Client: The target is Protein Implicated in DNA repair function with RecA and MutS, from Gammaproteobacteria.

Target sequence: MLQVRAETLAVHSAVSEACVQEMSSGILALAGADIAIAVSGYAGPEGGEDGTPAGTVWFAWNFRGQTETKRMCFAGDCETVVAKAVRYALAALSEKLAHWQ

Starting binder: QYLFAMVIALRRNPDNDDDLFVFDITMSADGPDEDVARFSRGLRAFARRFRRASTREERREVLREMMRYVIEVARRFASQ

Computed backbone of the complex, before any changes:
């Protein structure tokens, strides 16, 4: 948890479009994979020091270097936010796979 | 204050190379969503099998099963 924050503080917050883009691209290249999903968010009870609200989650879906990103804000306690984010990321993966050649 | 991350990497065509799948999952098995909790437990079970595998071929098979599992769960969540 703290490790992710330390690794990304050089340029952008850990919960940001830039962070999830870099995470997905980096993992895709490192793993030699075709598809990567990266998710980073504030589960709460507090959000980011920059005023980003608790429940804010950034997503990246990377298909062989073509990346889509999304920002969502989920309601609920920490565990609810994590569960909603996981469900959203995977449901979107399934939809994107259906349309990917 | 509570930061979470999930990273999943998948290979769509495994007959060529399937050695490098990386998961970094921070999820609670105790959450209110039973389907997500089951998914978290399933991934942890695969991680245990991967650690106990003694050969490269056994590790590859665990990763293939894990990939199929992730895709199955993704389809189920999309249908809900």
């Amino acid at each position: 948890m703290l490790q992710v924050r330390a690794e990304t503080l050089a340029v952008h917050s850990a919960v940001s479009e830039a962070c999830v883009q870099e995470m997905s691209s980096g993992i895709l290249a490192l793993a030699g994979a075709d598809i990567a999903i990266a998710v980073s968010g504030y589960a709460g009870p507090e959000g980011g020091e920059d005023g980003t609200p608790a429940g804010t989650v950034w997503f990246a879906w990377n298909f062989r270097g073509q990346t889509e990103t999304k920002r969502m804000c989920f309601a609920g306690d920490c565990e609810t936010v994590v569960a909603k984010a996981v469900r959203y990321a995977l449901a979107a993966l399934s939809e994107k796979l259906a349309h990917w050649q | 204050q509570y930061l979470f991350a999930m990273v999943i990497a998948l290979r769509r065509n495994p007959d060529n190379d399937d050695d490098l799948f990386v998961f970094d999952i921070t999820m609670s098995a105790d959450g209110p969503d039973e389907d997500v909790a089951r998914f978290s437990r399933g991934l942890r079970a695969f991680a245990r099998r991967f650690r106990r595998a003694s050969t490269r071929e056994e590790r590859r098979e665990v990763l293939r099963e894990m990939m199929r599992y992730v895709i199955e769960v993704a389809r189920r969540f999309a249908s809900q």

Consultant: Every structure and outcome here is a computer prediction, not a laboratory measurement.

Client: What does the binder mutation Q1->S do?

Consultant: Predicted binding is unchanged. Serine rests against target E46 as glutamine does, so this loop contact seems not to need the longer side chain. The starting design remains the parent.

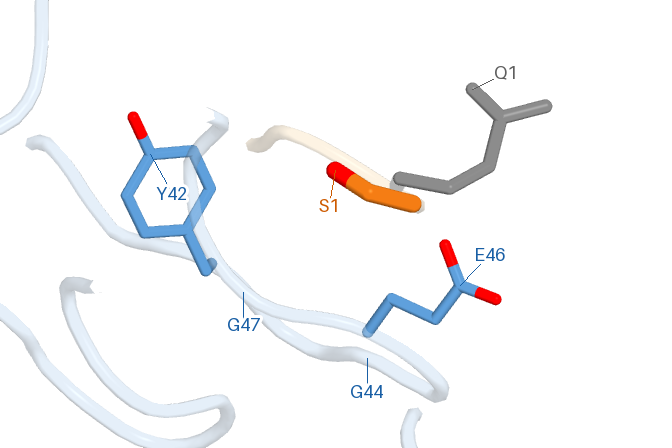
Q1->S near target Y42 and E46, with the old side chain gray, the new one orange and target residues blue. Dashes in these pictures mark polar contacts in a single prediction; the text goes by what most predictions agree on, which may be fewer bonds.

Client: And Q1->N/I8->V/V70->E?

Consultant: The modelled interaction gets weaker, and the binder cannot be placed reliably. In the parent, strand residue I8 meets target I37 through both backbone and side chain, while V70 has no lasting target contact. Valine may fill less space, but no mutation can be singled out.

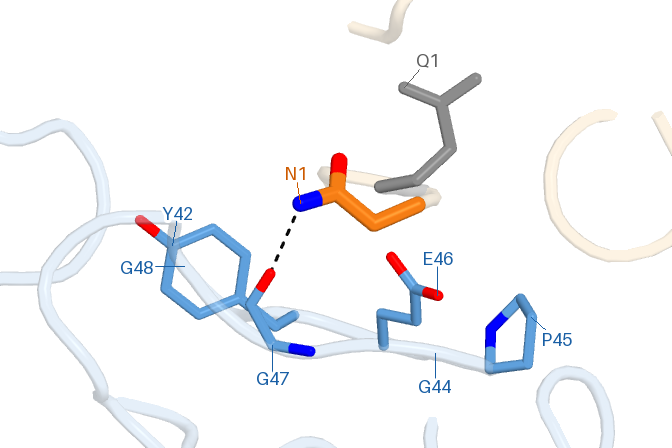
Q1->N beside target Y42 and E46.

Client: How about Q1->M/F39->I?

Consultant: Predicted binding is reduced, with no trustworthy pose. The parent's F39, in the first helix, lies against target V86 and L90. Isoleucine may cover that hydrophobic patch less well, though Q1 changes too.

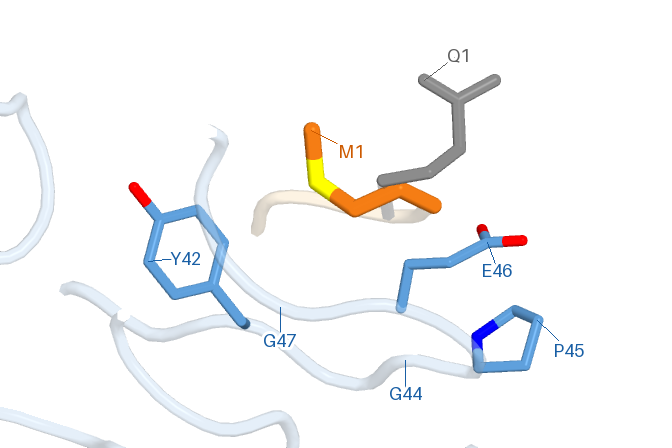
Q1->M near target Y42 and E46.

Client: What comes of S28->R/D33->S?

Consultant: The modelled interaction weakens, and the pose is uncertain. Binder S28 only grazes target E79, whereas loop residue D33 forms a salt bridge with target R87. Losing that charge pair is a plausible cause.

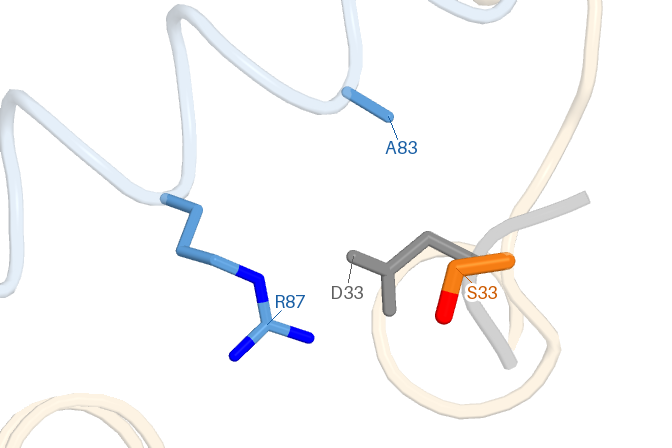
D33->S laid onto the parent's pose, by target A83 and R87.

Client: What about V70->A alone?

Consultant: It reduces predicted binding and leaves no dependable pose. V70 makes no consistent target contact in the parent, so the contacts don't explain this. It may help seat the binder's second helix.

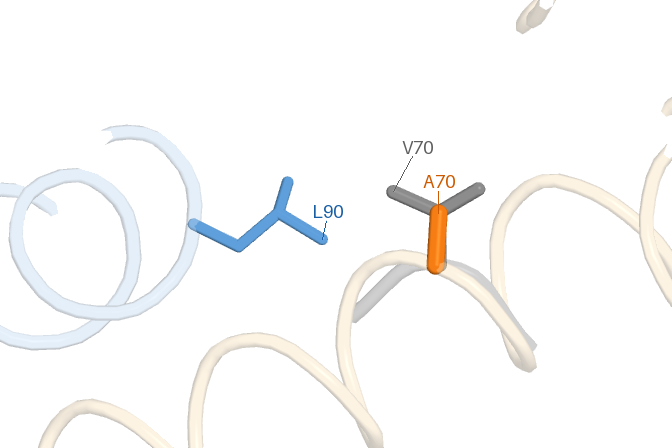
V70->A laid onto the parent's pose, near target L90.

Client: And F4->V/A74->N?

Consultant: The modelled interaction gets much weaker, with no clear placement. The parent's F4 fills a pocket formed by target G41, Y42, A43, V57, V81, V82 and A85, while A74 sits against target L90 and S94. Valine probably underfills the pocket, and polar asparagine may suit the leucine poorly.

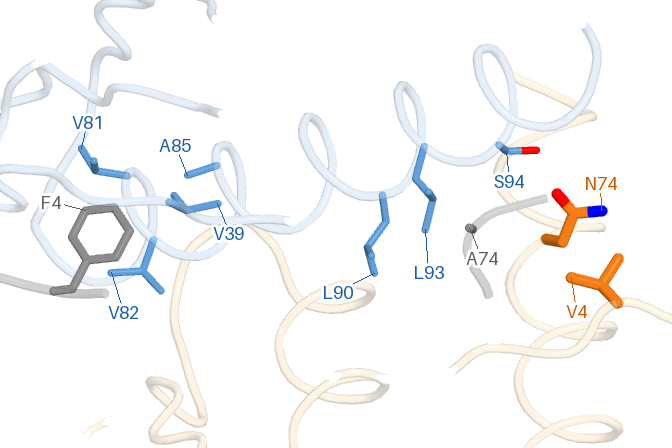
F4->V/A74->N laid onto the parent's pose, with target V81, V82, A85, L90 and S94.

Client: What happens with Y2->G/A5->T/V7->E?

Consultant: Predicted binding is improved, and this becomes the parent. Binder G2 keeps the backbone hydrogen bond to target A43, though tyrosine's contacts with target G44 and C78 go. T5 presses on target M1, M23 and S40, where alanine makes only glancing contact. E7 trades valine's contact with target I27 for target M23 and a hydrogen bond to the backbone of target M1. Fuller contact along the strand may be what helps, but the three share the credit.

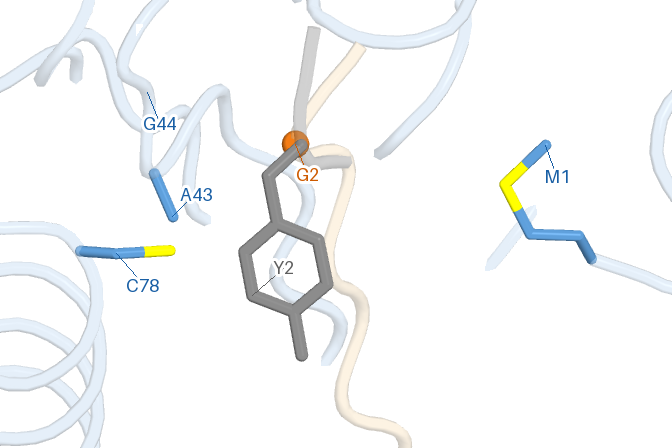
Y2->G with target M1, A43, G44 and C78.

Client: What does D19->P/M27->Q/V36->D give?

Consultant: A large reduction in predicted binding, without a reliable pose. Binder D19 has no regular target contact, but M27 and V36 both lean on target V86, and V36 also meets target A83 and R87. Polar replacements probably suit that largely hydrophobic patch badly, and proline could also strain the binder's loop.

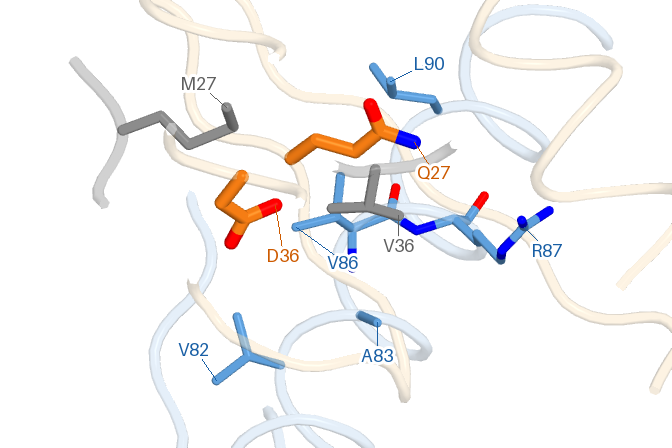
M27->Q/V36->D laid onto the parent's pose, facing target A83, V86 and R87.

Client: And R11->W/F77->D?

Consultant: The modelled interaction stays about the same, so the parent stands. Binder R11 lies along target G32 and A33, while W11 hydrogen-bonds to the backbone of target A31 and G32. The pose shifts, with binder D77 meeting target G76 and T80, where phenylalanine touches target R87 and L90. Gains and losses may cancel.

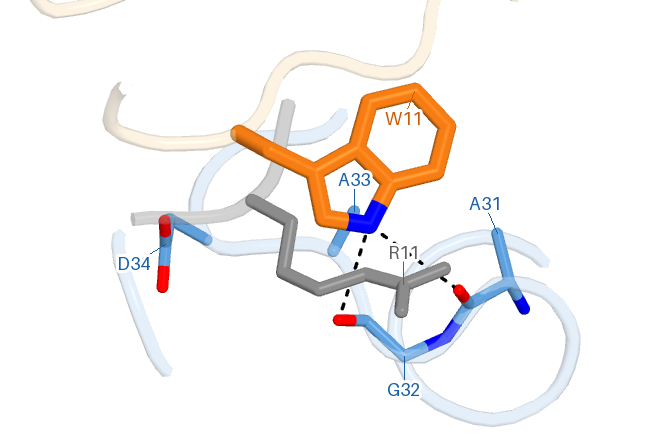
R11->W beside target A31, G32, A33 and D34.

Client: How does L3->D/F21->L/D33->T fare?

Consultant: Predicted binding is reduced. Binder position 3 moves from target A14 to target Y42, and position 21 stays off the interface. T33 loses aspartate's salt bridge to target R87 and its contact with target A83. Both trials removing D33 do worse, which suggests it matters in this pose, though neither isolates it.

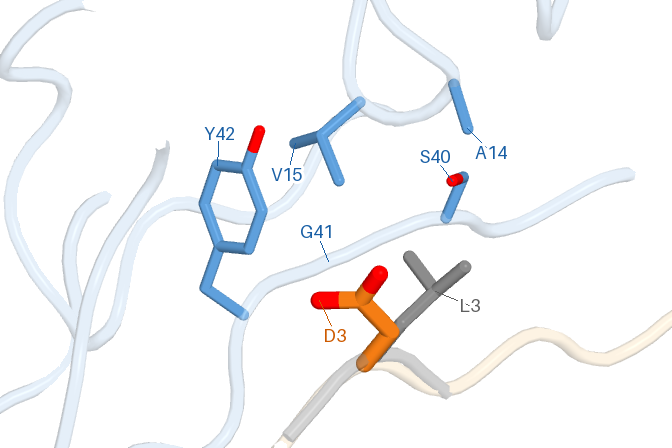
L3->D near target A14 and Y42.

Client: What about I71->E?

Consultant: The modelled interaction gets much stronger, making this the parent. In the binder's second helix, I71 only brushes target L97, but E71 forms a salt bridge with target R87. The pose shifts: binder M27 now meets target V82, while binder F39 and A74 leave target L90. The charge pair plausibly anchors this new arrangement.

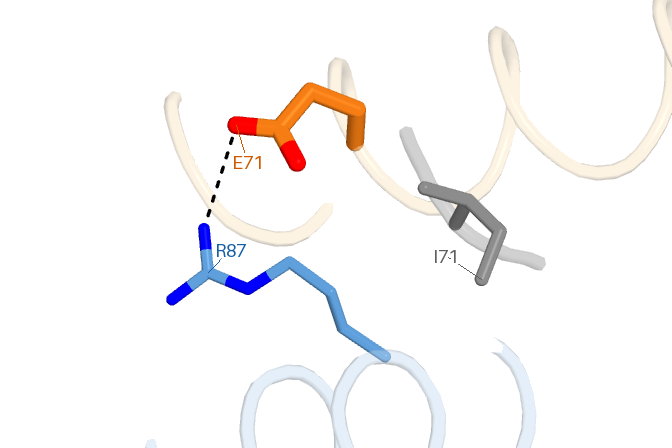
I71->E by target R87, with the old binder laid onto the new pose.

Client: And I8->T/L10->K/V36->I?

Consultant: Predicted binding is sharply reduced. Binder positions 8 and 10 keep their backbone hydrogen bonds to target I37, D34 and I35, and I36 keeps valine's contacts. However, K10 leaves target I35 for target L97, and T8 puts a hydroxyl against target I37. Polar groups on this hydrophobic face are the likely cost, even with the strands still paired.

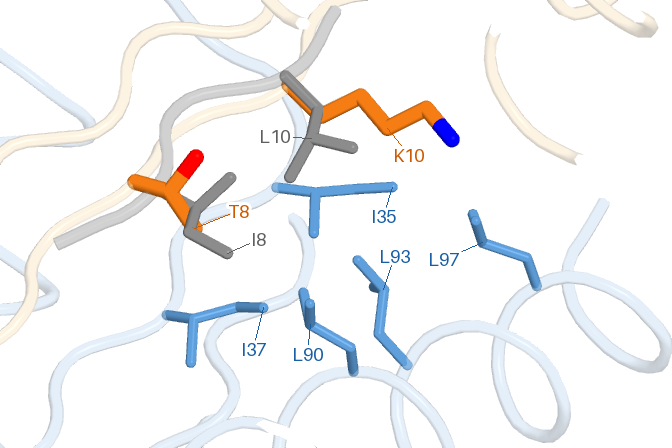
I8->T/L10->K among target I35, I37, L93 and L97.

Client: What follows from L10->I/R12->T/V70->H?

Consultant: A much weaker modelled interaction. Binder I10 adds contact with target L93, and T12 hydrogen-bonds to target D34 and R64, removing arginine's like-charge encounter with the latter. H70 meets target V86 and R87, as valine does in the shifted pose. These contacts don't explain the loss, though a bulkier, more polar histidine may fit poorly there.

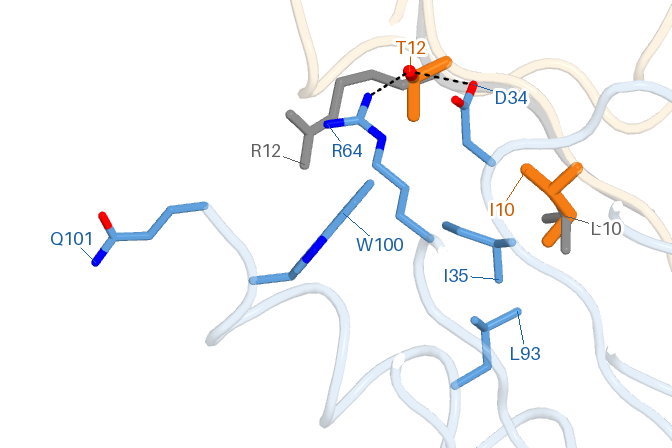
L10->I/R12->T with target D34, I35, R64, L93 and W100.

Client: What does M6->L/F23->L do?

Consultant: It improves predicted binding, and both mutations carry forward. Like methionine, binder L6 pairs its backbone with target V39 and nestles against target V39 and V86. L23, on the second strand, keeps target A33 but loses target A31. Leucine may fit more snugly at either site, but the contacts show no clear cause.

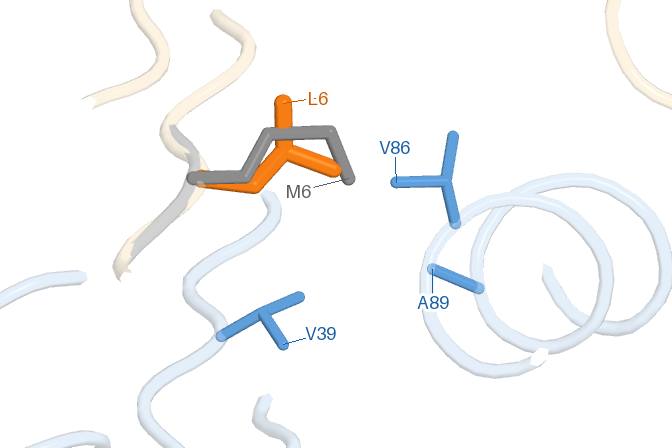
M6->L with target V39, V86 and A89.

Client: And A78->D?

Consultant: The modelled interaction gets weaker. Binder A78 skims target T80 and K84, whereas D78 forms a salt bridge with target R87. Meanwhile, binder F77 loses its backbone hydrogen bond to target T80. The new acid may compete with binder E71 or displace the helix end, so an extra salt bridge need not pay.

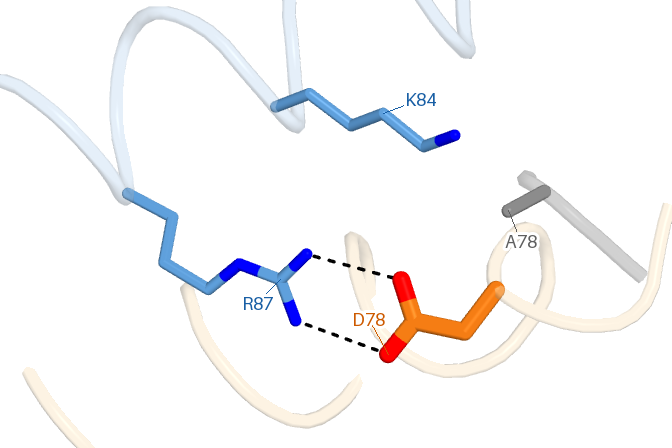
A78->D near target K84 and R87, with the old binder laid onto the new pose.

Client: How about D35->A/F77->H?

Consultant: Predicted binding is reduced. Binder A35 still touches target E79, without aspartate's like charge. But H77 makes only faint contact, where phenylalanine covers target E79, T80 and A83 and hydrogen-bonds to target T80 through the backbone. That loss probably outweighs any relief of repulsion.

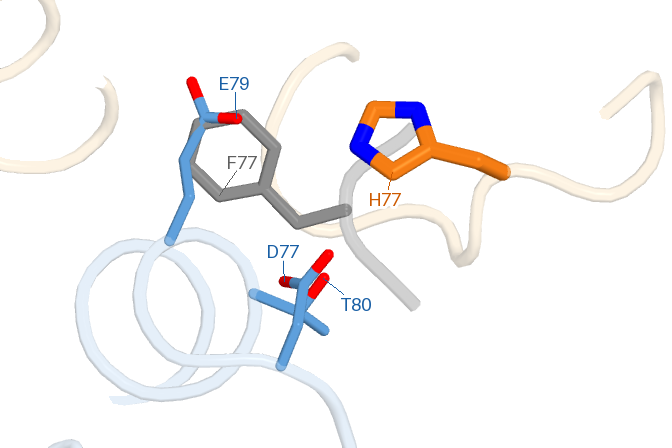
F77->H by target D77, E79 and T80, with the old binder laid onto the new pose.

Client: And Q1->Y/V73->L?

Consultant: The modelled interaction is much weaker. Binder Y1 gives up glutamine's contact with target Y42 for contact and a backbone hydrogen bond with target E46. L73, like valine, hardly reaches target A83. These small differences don't account for so large a drop.

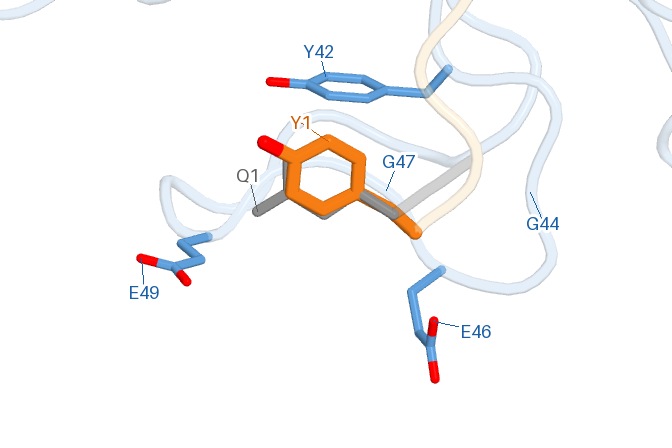
Q1->Y near target Y42 and E46.

Client: Which design is best overall?

Consultant: The one carrying Y2->G/A5->T/M6->L/V7->E/F23->L/I71->E. Its predicted binding is greatly improved over the start, and its modelled interface is confident.

Final sequence: QGLFTLEIALRRNPDNDDDLFVLDITMSADGPDEDVARFSRGLRAFARRFRRASTREERREVLREMMRYVEEVARRFASQ

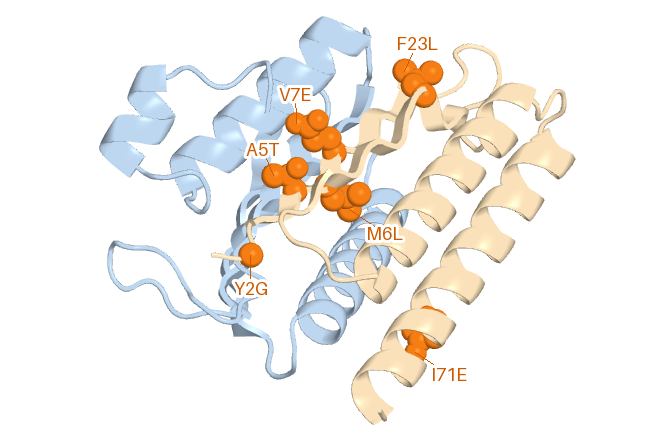
The final complex, target pale blue and binder pale orange, with side chains that differ from the start as orange spheres.

Client: What does this target want from a binder?

Consultant: The predictions favor a strand that extends the target's sheet, with binder positions 2, 4, 6, 8, 10 and 12 making backbone hydrogen bonds along target D34 to A43. One face is hydrophobic: a large aromatic F4 in the pocket by target V81, V82 and A85, then L6, I8 and L10 against target V39, I37 and I35. The other face accepts polar residues, with binder T5 and E7 near target M23.

Against the target's helix, they favor nonpolar binder residues M27, V36, F39 and V70 over target V82, V86 and L90, and binder F77 over target T80 and A83. The clearest single gain is glutamate at binder position 71, paired with target R87.

They argue against shrinking binder F4, replacing binder V70, putting polar groups on the hydrophobic faces, or adding another acid at binder position 78. Apart from the single mutations at positions 70, 71 and 78, these preferences are inferred from contacts and combined changes.